# Fitting a minibinder to a PAS domain-containing protein

Let's begin with a phenylalanine. It sits on a helix of our target, a PAS domain-containing protein from Hyphomicrobiales, with leucines and alanines around it and an aspartate close by.

Here is the target: MRYAPGSGPTASTRTRADRDRPRGQMNVIELARAFLDDAPIGIVITDAQPAKPGPIILYANAAFGALTGRDVDGLIGLTPRFMQGRETRRSSLDDFARALAGGDRYHGYLTNYRGDGSKYRVEIDCRPLRGADGQVEHFLSFEREVVRRVGRPASGSAGRYEPTSVSNDLLTAPLRALGAFAVTEGPP

And here is our starting binder, 66 residues with three helices: MTKEEAKTLVKQYREIVKELQEAGITDPDELYKEFKKQAVKKLENMGLSEEQIKNIVMLGFIKVVN

Folding the sequences together gives this model.
Amino acid sequence: MRYAPGSGPTASTRTRADRDRPRGQMNVIELARAFLDDAPIGIVITDAQPAKPGPIILYANAAFGALTGRDVDGLIGLTPRFMQGRETRRSSLDDFARALAGGDRYHGYLTNYRGDGSKYRVEIDCRPLRGADGQVEHFLSFEREVVRRVGRPASGSAGRYEPTSVSNDLLTAPLRALGAFAVTEGPP
Amino acid sequence: MTKEEAKTLVKQYREIVKELQEAGITDPDELYKEFKKQAVKKLENMGLSEEQIKNIVMLGFIKVVN
């Protein structure tokens, strides 16, 4: 308990970091709660720390909790590596790490593990969120479960996977405009 | 942006989508394209960078069509 009357941030004389942030402005996590909590796609926001030890989860929505079979409050402060396991390909992890280190978008597929240990295939589309100075401040990730298509893919098919969740058609355009999930929505 | 500004924005963005749909814009790509034109205007004079505006417009659309 820190009771120091007259040294609080609202006193007539104030110093330090409390004056560096405009009062009442939502940070990125508060914005995510306002806009993304009920989105039907898994959403994760991390910090932009270098790859040592990797980005830290700052926010995850309910759809991500359902996807992973984990309590989202328990994910805050972890790096996403905890969901990986023996069948997660090293080359895919290296590509992901390289993209984040360069401040670039990553779109790809990983094998992850739910809280009960069962595995699933996830499509990840992760992009930087930049501040006013152009620096990466966070990463925002859209994530959904996919399954391998039944039957043979067409020649040159990029879509060996299709999503398992019901998509809102109106989300297709903003995701396409961001290059998210490419054209993995299944046949028109 | 403040919490109250976000509540107002979500309300405004719902109205934009409703009006566009009532005007017969049913194609999802066209709806988002027309939404963005109006949605950006709601963020003018809030001291936001171009990148912040792009992100908030996208987030707001996701919120209101959900």

Every structure and binding effect we discuss is calculated, and none is measured.

That phenylalanine is target F35, and the binder's first and third helices both rest against it. Mutated positions always belong to the binder. Each trial is built on, and compared with, the best design so far, which we call the current lead.

## Trial 1: L to I at position 31, V to L at position 65

This pair outperforms the starting design in silico. In the second helix, residue 31 leaves target L170 and finds no steady partner. Residue 65 trades target L170 and a hydrogen bond to target N168 for packing on target P174, while binder N55 reaches target L129. These shifts don't clearly explain the gain, but both mutations go forward.

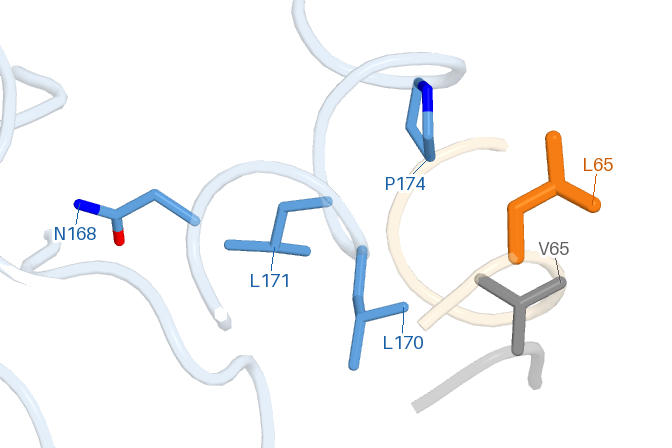
V to L at position 65 near target N168, L170 and P174, with the old side chain gray, the new one orange and target residues blue. These views use one predicted model apiece and draw its polar contacts as dashes; a bond that most other predictions lack is treated as absent in the text.

## Trial 2: V to L at position 10, E to K at position 51, L to V at position 59

Together, these are expected to hurt badly, and the model cannot place the binder with confidence. Binder V10 and L59 both lie against target F35, so resizing them may spoil that fit. Binder E51 touches target R130, which could repel a lysine. The current lead stands.

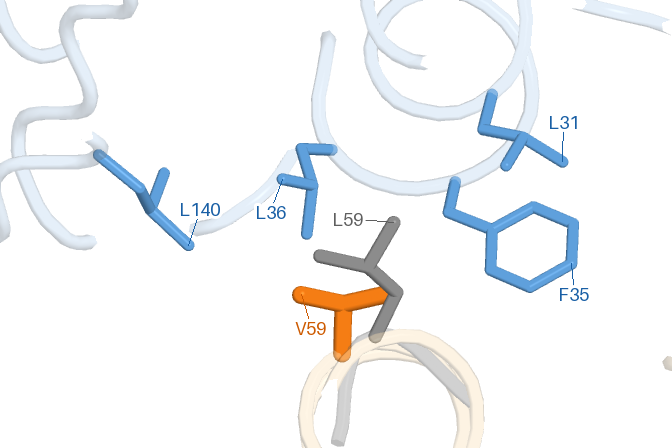
L to V at position 59, with target L31, F35, L36 and L140.

## Trial 3: Y to D at position 32, S to K at position 49, E to M at position 51

This combination is predicted to be very harmful, leaving no reliable binding arrangement. In the current lead, Y32 covers target A177 and L178, S49 touches target A132, and E51 meets target R130. Replacing a ring with a small charged group on a nonpolar patch is a plausible cause, though untested alone.

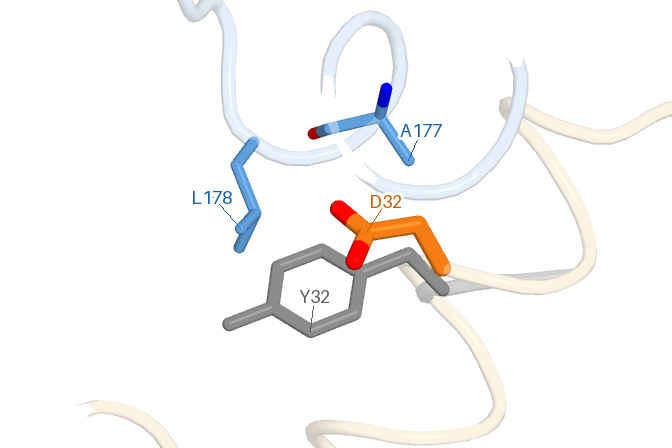
Y to D at position 32, overlaid on the earlier pose, with target A177 and L178.

## Trial 4: K to I at position 63, N to P at position 66

The variant underperforms by a wide margin in silico. Isoleucine packs against target F35 and L36 but cannot keep the lysine's salt bridge to target D38. At the binder's tip, proline loses the asparagine's contact with target P40. Either loss could contribute, and we keep neither mutation.

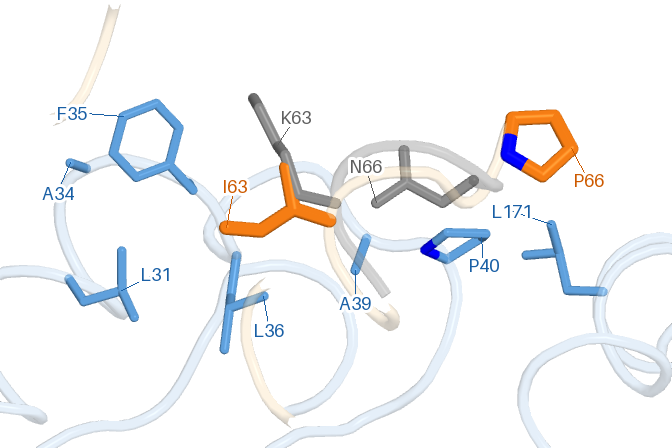
K to I at position 63 and N to P at position 66, with target F35, L36 and P40.

## Trial 5: K to P at position 3, L to F at position 59, L to V at position 65

These mutations are expected to help greatly. Residue 3 still touches target M26, and residue 65, a valine again, stays on target P174. The striking change is at 59, in the third helix: leucine touches target F35 and L36, while phenylalanine also reaches V28, L31 and A32. Covering more of that hydrophobic surface is the likeliest explanation, although the ring is not tested alone. This becomes the current lead.

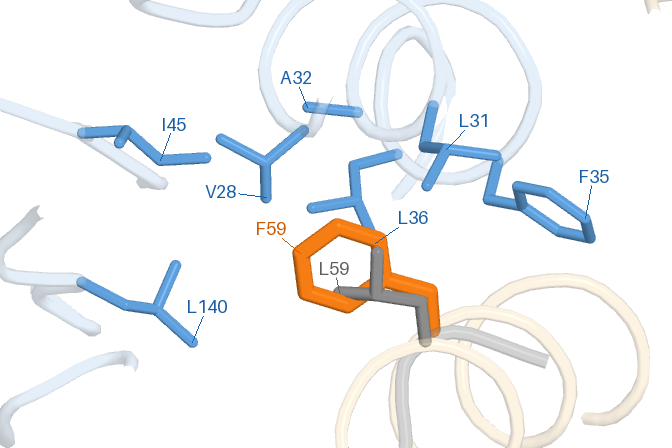
L to F at position 59, with target V28, L31, A32, F35 and L36.

## Trial 6: Y to R at position 32, F to Y at position 59

In silico, this pair severely underperforms the current lead, and its placement becomes uncertain. Arginine brings charge to target A177 and L178. Tyrosine adds a hydroxyl where F59 nestles among nonpolar residues, and burying a hydroxyl without a partner is generally costly. Both explanations remain possible.

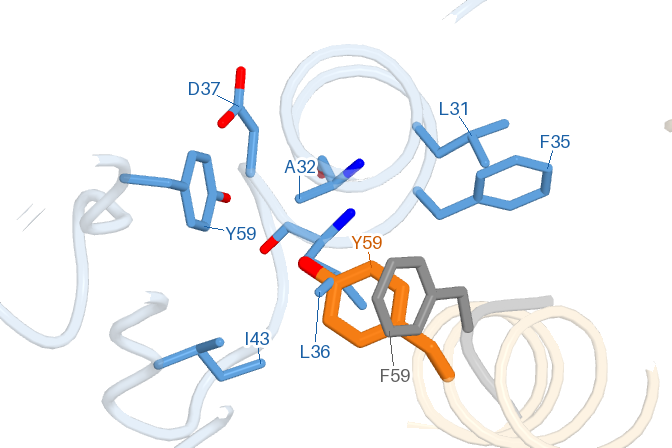
F to Y at position 59, overlaid on the earlier pose, with target L31, A32, F35 and L36.

## Trial 7: M to I at position 1, A to H at position 6

The prediction is that these are very harmful. Residue 1 keeps its backbone pairing with target M26 but loses its hydrogen bond to target Q25. Histidine touches target M26 and A34 as well as F35, yet binder P3 comes off M26. The larger side chain may be nudging the first helix aside.

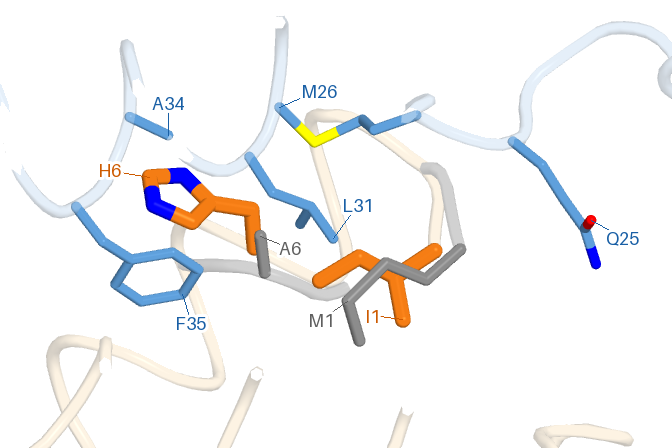
M to I at position 1 and A to H at position 6, with target Q25, M26, A34 and F35.

## Trial 8: L to Y at position 9, S to D at position 49, K to R at position 63

This set is expected to hurt. Tyrosine settles on target F35, which leucine only grazes, and arginine keeps the bridge to target D38 while adding target L36 and A39. However, residue 49 leaves target A132, and binder M1 loses target Q25 and L31. Those losses may outweigh the added packing.

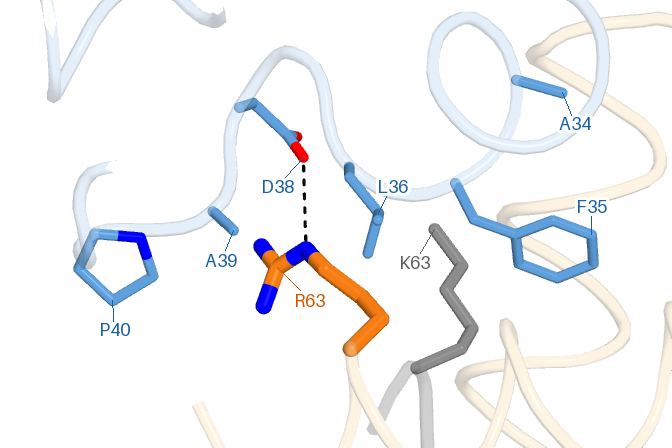
K to R at position 63, with target F35, L36, D38 and A39.

## Trial 9: E to R at position 51, I to V at position 62

Here the variant underperforms in silico. Arginine gains target G131 and G134 but brings its positive charge close to target R130. The shorter valine keeps target L36 and F142 while exchanging L178 for L175. Repulsion, looser packing or both could account for the decline.

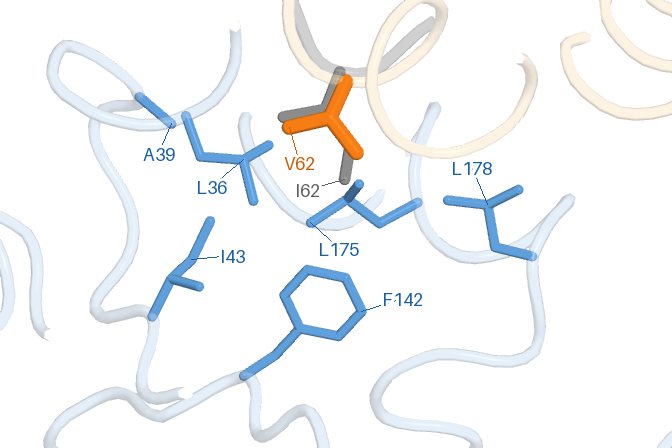
I to V at position 62, with target L36, F142, L175 and L178.

## Trial 10: D to L at position 29, F to L at position 61

These two are predicted to be very harmful, with no trustworthy pose emerging. Binder D29 only brushes target A177, whereas F61 lies on target P174 and L178. Losing the ring might weaken that packing, but we cannot separate it from losing the aspartate.

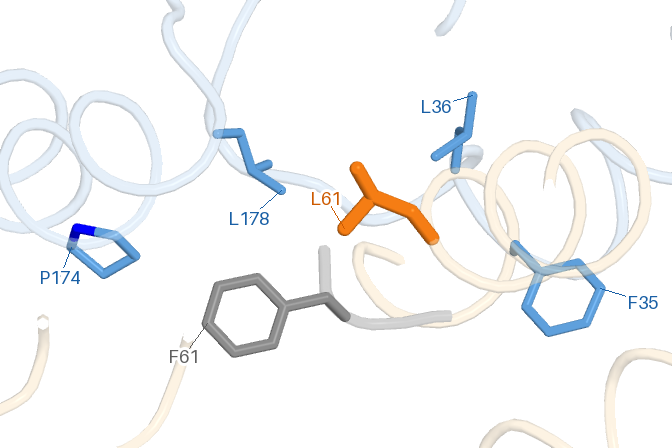
F to L at position 61, overlaid on the earlier pose, with target P174 and L178.

## Trial 11: L to F at position 9, F to D at position 59

We expect this pair to hurt severely, and the binder no longer docks convincingly. Binder L9 sits at the fringe of target F35, while F59 spreads over the surface from target V28 to L36. Aspartate offers little packing and is costly to bury, making it the likelier cause.

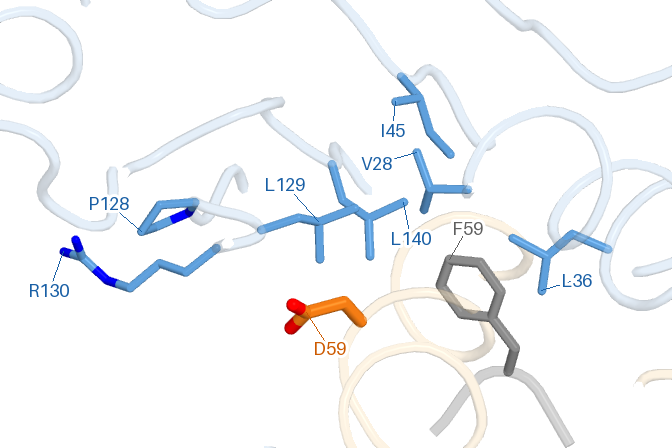
F to D at position 59, overlaid on the earlier pose, with target V28, L36, I45 and L140.

## Trial 12: A to M at position 6, K to S at position 63

The design underperforms heavily in silico. Residue 6 moves from target F35 to A34, and serine stays on F35 without bridging to target D38. Binder I56 gains target M26 and F59 gains target I45, but M1 loses its hydrogen bonds and packing. As with histidine, bulk at 6 may displace the binder's N-terminus.

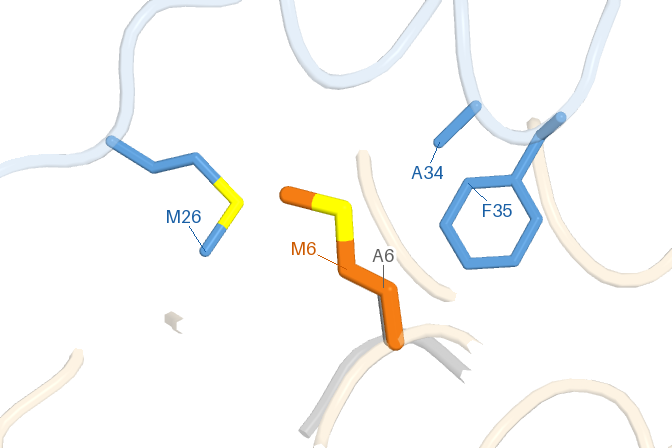
A to M at position 6, with target M26, A34 and F35.

## Trial 13: M to L at position 1, F to A at position 61, K to M at position 63

This trio is predicted to be harmful. Residue 1 loses its bond to target Q25, alanine gives up target L178 and scarcely reaches P174, and methionine forfeits the bridge to target D38. Binder A6 shifts from target F35 to M26. New contacts from binder Y13 and V65 apparently do not compensate.

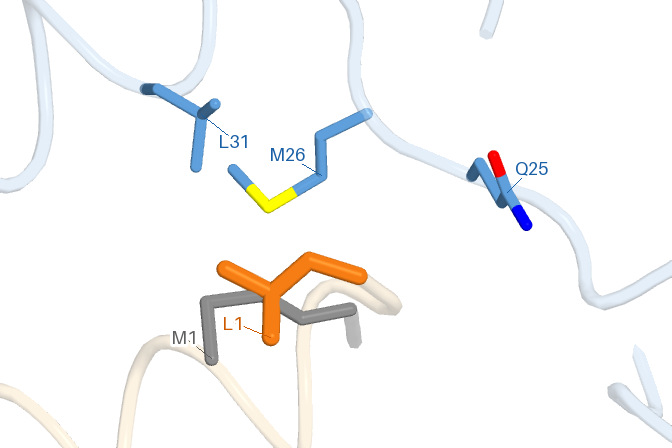
M to L at position 1, with target Q25, M26 and L31.

## Trial 14: D to E at position 29, F to L at position 61, K to E at position 63

A large drop follows: these are expected to hurt. Residue 29 remains peripheral, and leucine keeps target P174 and L178, so leucine at 61 need not abolish the pose. Glutamate at 63 replaces the salt bridge with a charge that target D38 could repel. Binder A6 also leaves target F35, and Y32 slides from target A177 toward A173 and P174.

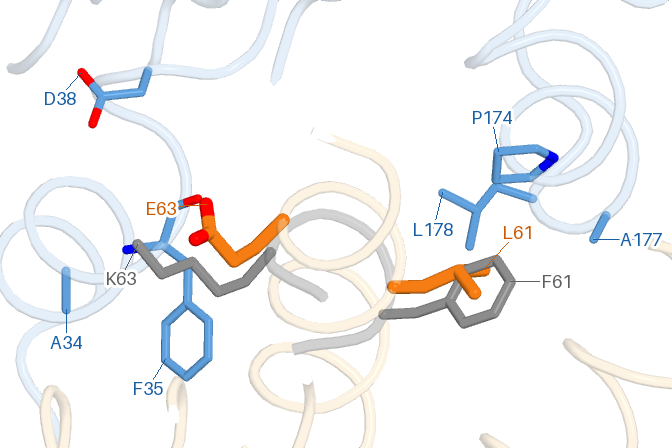
F to L at position 61 and K to E at position 63, with target F35, D38, P174 and L178.

## Trial 15: Y to W at position 32, K to L at position 63

This pair is predicted to be harmless, about level with the current lead, which stays. Tryptophan covers target A177 and L178 as tyrosine does. Leucine keeps target F35 without the salt bridge, and binder N66 gains target L171. The bridge therefore looks dispensable, unless the tryptophan is offsetting its loss.

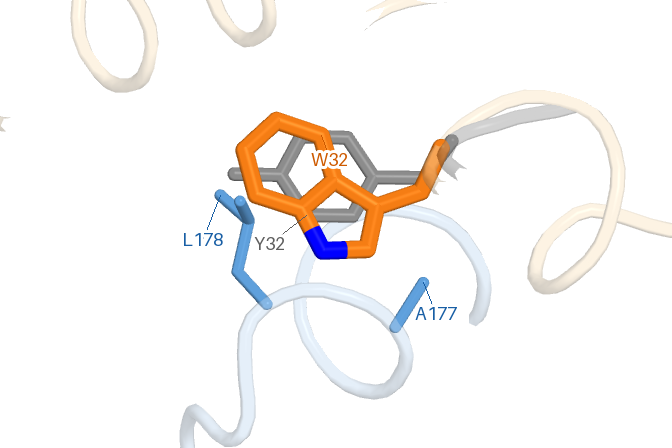
Y to W at position 32, with target A177 and L178.

## What this target wants

The best design comes from trial 5 and far outperforms the start in silico, with a confidently predicted interface. It carries K to P at position 3, L to I at position 31 and L to F at position 59.

Its sequence is: MTPEEAKTLVKQYREIVKELQEAGITDPDEIYKEFKKQAVKKLENMGLSEEQIKNIVMFGFIKVVN

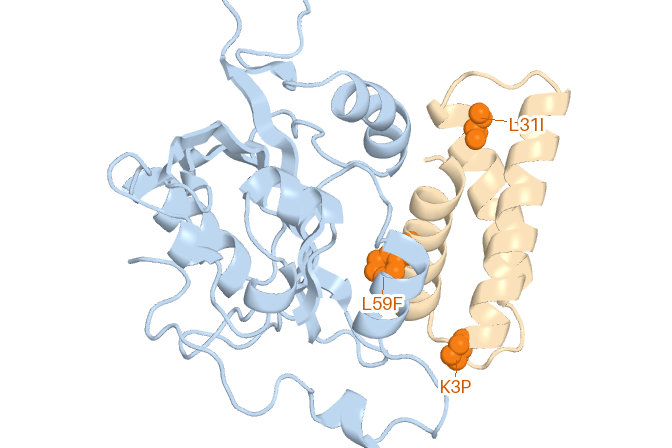
The final complex, target pale blue and binder pale orange, with side chains that differ from the start as orange spheres.

Since the mutations come in groups, each preference is an inference. The predictions favor a hydrophobic third helix: phenylalanine at 59 against target F35 and its neighbors, phenylalanine at 61 on target P174 and L178, and isoleucine at 62 against target L36, F142 and L178. They also favor an aromatic ring at 32, a small residue at 6, and methionine at 1, with its backbone paired to target M26. Position 63 can bridge to target D38 with lysine, though leucine appears acceptable alongside tryptophan at 32.

The predictions argue against polar groups at 59, charge at 32, bulk at 6, smaller side chains at 61 and 62, and like charges facing target R130 or D38.